Interviewer: What is the target, and where does the binder sit?

Designer: It is a cytochrome c domain-containing protein from Acidobacteriota, possibly a single domain of it. The binder, an antibody Fv, sits on a patch of helices and loops.

Interviewer: The target sequence is: MSTALTRLAAALAPLALAGALAAQGPSLDFEFFKTRVQPILLLKRPGHARCYVCHSTGTTFRIERLSAGATSWNDEQSRRNFDSVKRLVVPGDPLASRLLTHPLTPEAGGDPFHSGGKHWDSQSNPEWQTLADWVRGKKAAAK

The starting design is: VH: EVQLLESGGGLVQPGGSLRLSCAASGFTVGSSLMSWVRQAPGKGLEWVSAIKPGTDDTYYADSVKGRFTISRDNSKNTLYLQMNSLRAEDTAVYYCAKIHTTYFYFEFWGQGTLVTVSS VL: DIQMTQSPSSLSASVGDRVTITCRASQSISRRLNWYQQKPGKAPKLLIYAANRLQSGVPSRFSGSGSGTDFTLTISSLQPEDFATYYCQQNYIAPLTFGQGTKVEIK

Predicted complex (target, then binder):
Amino acid sequence: MSTALTRLAAALAPLALAGALAAQGPSLDFEFFKTRVQPILLLKRPGHARCYVCHSTGTTFRIERLSAGATSWNDEQSRRNFDSVKRLVVPGDPLASRLLTHPLTPEAGGDPFHSGGKHWDSQSNPEWQTLADWVRGKKAAAK
Amino acid sequence: EVQLLESGGGLVQPGGSLRLSCAASGFTVGSSLMSWVRQAPGKGLEWVSAIKPGTDDTYYADSVKGRFTISRDNSKNTLYLQMNSLRAEDTAVYYCAKIHTTYFYFEFWGQGTLVTVSS
Amino acid sequence: DIQMTQSPSSLSASVGDRVTITCRASQSISRRLNWYQQKPGKAPKLLIYAANRLQSGVPSRFSGSGSGTDFTLTISSLQPEDFATYYCQQNYIAPLTFGQGTKVEIK
């Protein structure tokens, strides 16, 4: 019996709402995305194209091109990137999120269909864990 | 309860076309990694195609590239396989399948629909 | 493309026997190997994923082992309901490919 909506749901009236909230997962933090996630998308890795190179021009999933001469996105561009990248995420569940499984090698839990390079060979990689932390709802440190 | 129900199989002449449908219930096709797998009579299993959720990137076996198109209609929760330029070697039972989001095995299967390509 | 070769193509065994089916990949697939059971007229059913992980609801007499190129499915004590064809399948990289199958017949 795998359904969570039994007579316990009535004793869980707040949990029925909590169950709905659990189904939604945590909210994704924009400041963490801007300051911790976006730099990873621009990072050049040995032997691999940046995520930016492939996804700023020629794919169905797109991130913003950088403005001429810029090394990072402005806030409006970052908000559009945030909205785009959220589509690859199941909030609260890194391993169900394509953002996290596309760039992993199959040995590390990645999907078999990613045509771009597999960037990480371990879930322990600090950059991968930063993406996973964002998906888990981690918030930017207070300034 | 997850269910997948294929339809649209039948007899068709070489060079003809068919569209297979797979009506799904118990989960959302649009948020799932979906696939077609076929089995010629008395033969083994052959992966045919897959479509990713969200961006709808599509993937095909070499034997069907350029002839088959996987697609979905999220409002009807239905997966499709458009088959053009059919050949005798396309004769098979076609299964609709859902691929597990984390472990990428074929998690749920329909019961199949038979396509026969014969003069 | 990764070719999957199963051995044997068929076998006959008695209830209670230990049955071993092997699967060889044409290149390393790490542990990205799944085993399915198919009975006549039915869709395949997953038994084992990630080489050795038993799917929920599958009897513990089924087990898998291997990594890299060589994999094994074992049925520790064959039961009458285990009469079926068994397929290995790699999900390391598309195109996803299956072995040709092993038919297990009960004597």

How should we read what follows?

Designer: Numbering runs sequentially along each chain, without an antibody numbering scheme. All structures and effects are computed predictions, and real binding may differ.

Interviewer: The first trial is light-chain R32F. This CDR-L1 arginine rests on target P106 and hydrogen-bonds to the backbone of P106 and G110. What happens?

Designer: The substitution is expected to reduce affinity, so the starting design remains the running best. The variant has no reliably predicted pose, but phenylalanine cannot donate those hydrogen bonds, which may explain the loss.

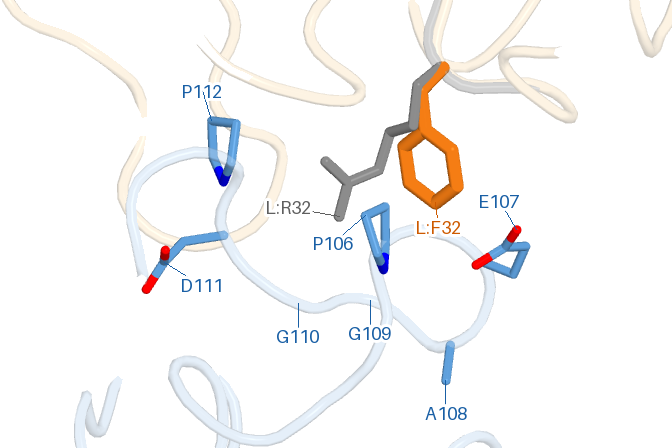
Light-chain R32F, overlaid on the earlier pose near target P106 and G110, with the old side chain gray, the new one orange and target residues blue. Here and below, any dashes link polar atoms that lie close in one sampled model; the discussion ignores those that don't recur across predictions.

Interviewer: What about heavy-chain P53Y, in CDR-H2? The proline lies against target R98 and hydrogen-bonds to it through its own backbone.

Designer: This is expected to enhance affinity and becomes the running best. Tyrosine keeps those interactions, adds packing against target L88, and hydrogen-bonds to the backbone of A96 and R98. Its ring and hydroxyl probably suit a spot that is both greasy and polar. Heavy-chain T102 also gains contact with target L95, though a few contacts elsewhere lapse.

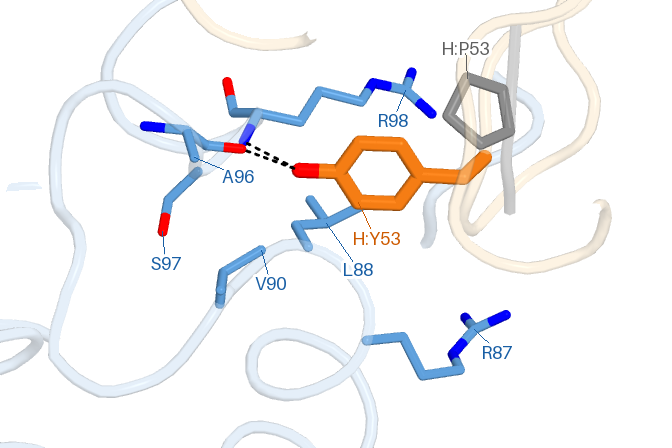
Heavy-chain P53Y with target L88, A96 and R98.

Interviewer: Next door is heavy-chain G54R. The glycine only grazes target R87, L88 and R98.

Designer: A large reduction in affinity is expected, and the glycine stays. No dependable pose emerges. My inference is that this turn has little room for a side chain, and a positive charge beside target arginines could add to the trouble.

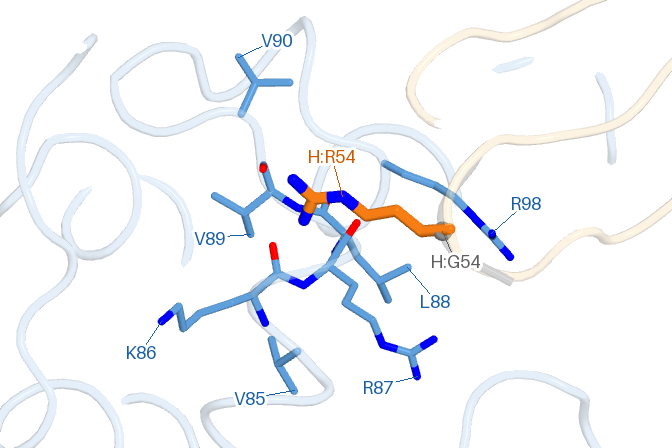
Heavy-chain G54R, overlaid on the earlier pose near target R87, L88 and R98.

Interviewer: And heavy-chain I99L, where the CDR-H3 isoleucine leans on target F113?

Designer: It is expected to reduce affinity and is dropped. Leucine makes no consistent contact with the target. Its different branching may fit the base of this loop less well.

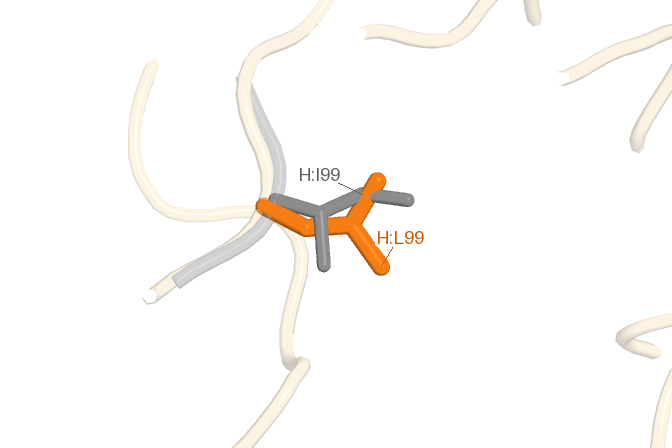
Heavy-chain I99L, with the old binder overlaid on the new pose and no target residue near enough to draw.

Interviewer: Suppose that same isoleucine against F113 is shortened, as heavy-chain I99V?

Designer: Expected affinity is about unchanged, so isoleucine stays. Valine also loses steady contact with the target, so that loss alone cannot explain the leucine result. Heavy-chain L33 regains contact with F113 and may compensate. Valine also shares isoleucine's branching near the backbone, which could preserve the loop's shape.

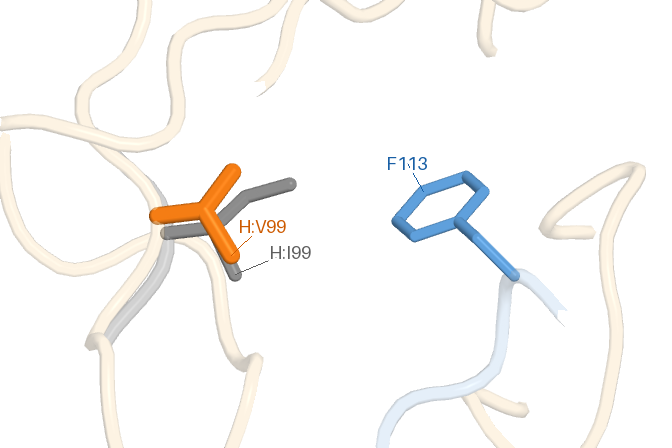
Heavy-chain I99V with target F113.

Interviewer: In CDR-L3, light-chain I93 just brushes target P112. How does I93E fare?

Designer: It is expected to enhance affinity, and it joins P53Y in the running best. Glutamate likewise only skims P112, while light-chain S30 recovers a contact with target E107. The contacts don't clearly explain the gain, though a polar residue may suit this peripheral position.

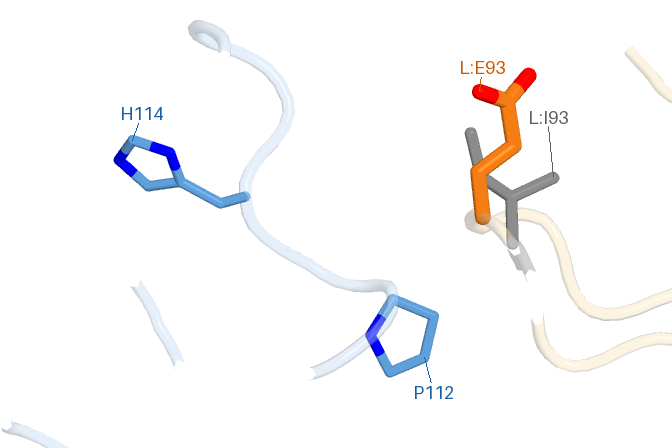
Light-chain I93E with target P112 and H114.

Interviewer: Then comes heavy-chain K52T, in CDR-H2. The lysine forms a salt bridge with target D111, hydrogen-bonds to H102, and packs against F113 and R98, close to that arginine's positive charge.

Designer: Here affinity is expected to be greatly enhanced, giving a new running best. Threonine lies against R98 and hydrogen-bonds to it. The lysine's other interactions go, as does the light-chain S30 contact. Replacing a repulsion from R98 with a hydrogen bond apparently outweighs even a salt bridge.

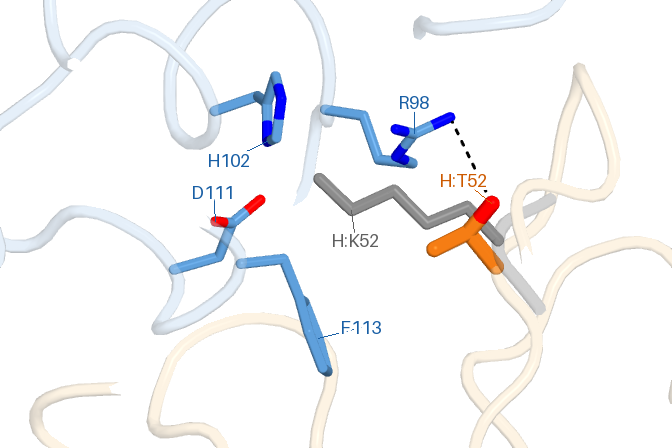
Heavy-chain K52T with target R98, H102, D111 and F113.

Interviewer: Heavy-chain F104, in CDR-H3, spreads across target T101, G110, D111 and P112. What does F104I do?

Designer: It is expected to reduce affinity sharply, so phenylalanine is kept. Isoleucine reaches only P112. The broad, flat ring probably covers this surface in a way that a smaller branched side chain cannot.

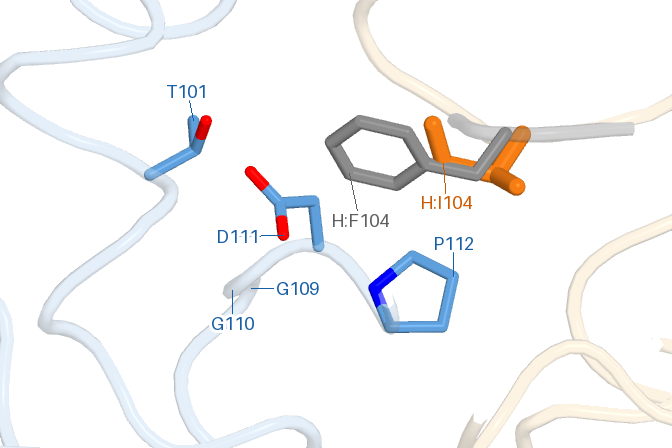
Heavy-chain F104I with target T101, G110, D111 and P112.

Interviewer: What of heavy-chain G54D? In the running best, the glycine's backbone hydrogen-bonds to target R87.

Designer: The substitution is expected to reduce affinity and is set aside. The R87 bond survives, but heavy-chain T52 and the backbone of heavy-chain Y53 lose their hydrogen bonds to target R98. Since both charges fare poorly here, the turn probably needs glycine's small size or backbone freedom.

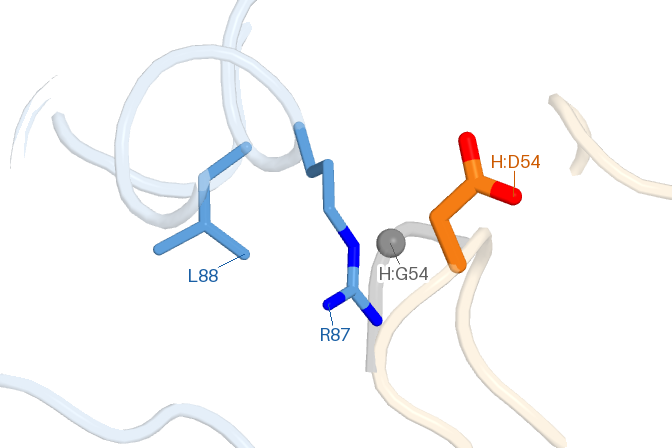
Heavy-chain G54D with target R87 and L88.

Interviewer: Heavy-chain T101, in CDR-H3, sits against target A96. How about T101V?

Designer: Little change in affinity is expected, and threonine remains. The similarly shaped valine makes the same contact, which suggests the hydroxyl contributes little.

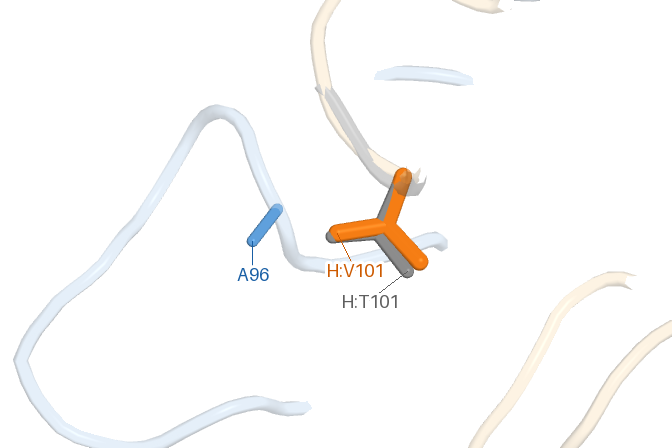
Heavy-chain T101V with target A96.

Interviewer: Consider heavy-chain Y53E. The tyrosine packs against target L88 and R98, with hydrogen bonds to A96 and R98.

Designer: Affinity is expected to be greatly reduced, so the running best stands. Glutamate touches R98 and forms a salt bridge with it, but the L88 packing and tyrosine's hydrogen bonds disappear. Heavy-chain T52 and T55 also lose their bonds to R98. The charge pair, even with some contacts regained elsewhere, seems a poor trade for that network.

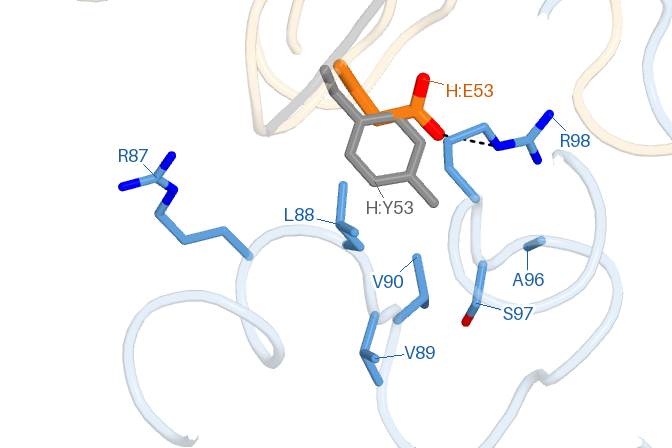
Heavy-chain Y53E with target L88, A96 and R98.

Interviewer: And light-chain N91F, whose CDR-L3 asparagine makes only glancing contact with target P112?

Designer: That is expected to reduce affinity severely and is not kept. The ring hardly touches P112 either. Heavy-chain F104 and light-chain L96 gain contact with target F113, but F104 leaves target T101 and G110, and heavy-chain T102 leaves target L95. The added bulk probably pushes CDR-H3 out of place.

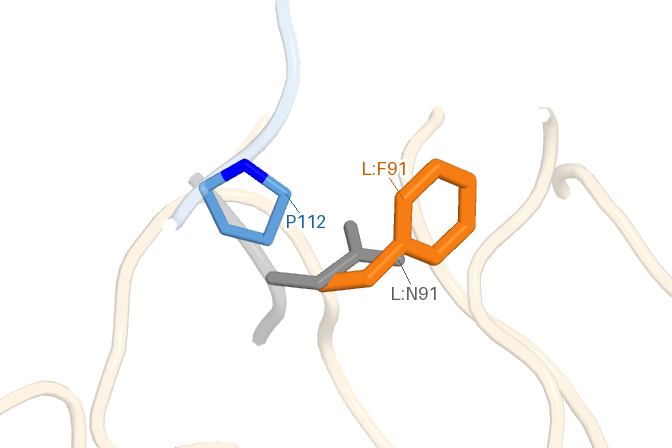
Light-chain N91F with target P112.

Interviewer: Its neighbor, light-chain Y92, rests on target P106 and E107, hydrogen-bonds to E107, and bonds through its backbone to H114. What follows from Y92L?

Designer: Affinity is expected to stay roughly level, and tyrosine is retained. Leucine keeps the packing without those hydrogen bonds, so covering P106 and E107 appears to be what counts.

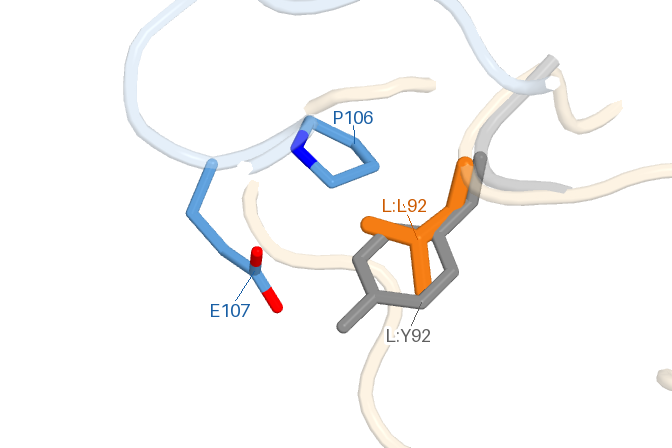
Light-chain Y92L with target P106 and E107.

Interviewer: Now heavy-chain Y53R, again replacing the tyrosine that engages target L88, A96 and R98?

Designer: It is expected to reduce affinity substantially, and tyrosine stays. Arginine keeps only a hydrogen bond to the A96 backbone. Heavy-chain Y59 gains bonds to target H102 and F113, but heavy-chain T52, T55 and T101 each lose a contact. Repulsion from R98 may contribute, though the glutamate result suggests that losing tyrosine's fit matters with either charge.

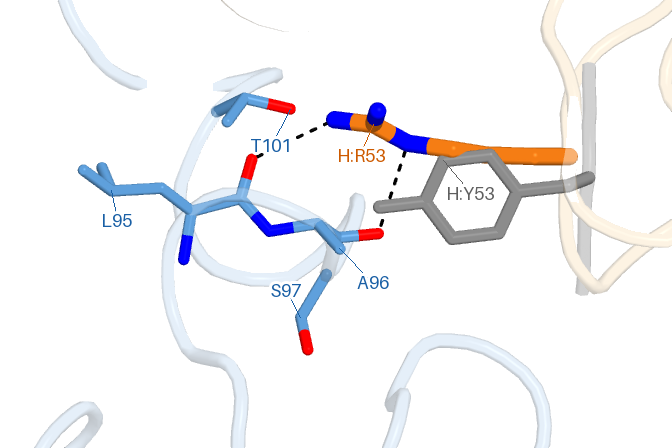
Heavy-chain Y53R, with the old binder overlaid on the new pose, near target L95, A96, S97 and T101.

Interviewer: Which design comes out best overall?

Designer: The one carrying heavy-chain K52T/P53Y and light-chain I93E. Its interface is confidently predicted, and it is expected to have greatly enhanced affinity over the start.

Its sequence is: VH: EVQLLESGGGLVQPGGSLRLSCAASGFTVGSSLMSWVRQAPGKGLEWVSAITYGTDDTYYADSVKGRFTISRDNSKNTLYLQMNSLRAEDTAVYYCAKIHTTYFYFEFWGQGTLVTVSS VL: DIQMTQSPSSLSASVGDRVTITCRASQSISRRLNWYQQKPGKAPKLLIYAANRLQSGVPSRFSGSGSGTDFTLTISSLQPEDFATYYCQQNYEAPLTFGQGTKVEIK

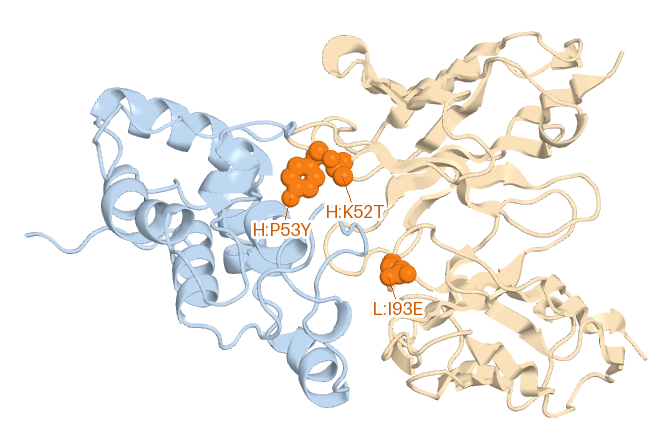
The whole final complex, with the target pale blue, the binder pale orange and side chains that differ from the start as orange spheres.

Interviewer: So what does this target want from a binder?

Designer: Around target R98, the predictions favor a small, neutral hydrogen-bonding residue at heavy-chain 52, tyrosine at 53 and glycine at 54. Heavy-chain T55 and D57 complete that network and also reach target T60.

Along the target's P106 to H114 stretch, they favor a broad aromatic ring at heavy-chain 104, arginine at light-chain 32 to bond with the backbone, and a sizable packing residue at light-chain 92. Glutamate is preferred at light-chain 93, which touches H114 in the final design. Isoleucine or valine suits heavy-chain 99, and threonine or valine suits heavy-chain 101.

They disfavor positive charge beside target R98, leucine at heavy-chain 99, bulk at light-chain 91, and giving up the tyrosine at heavy-chain 53 for a salt bridge.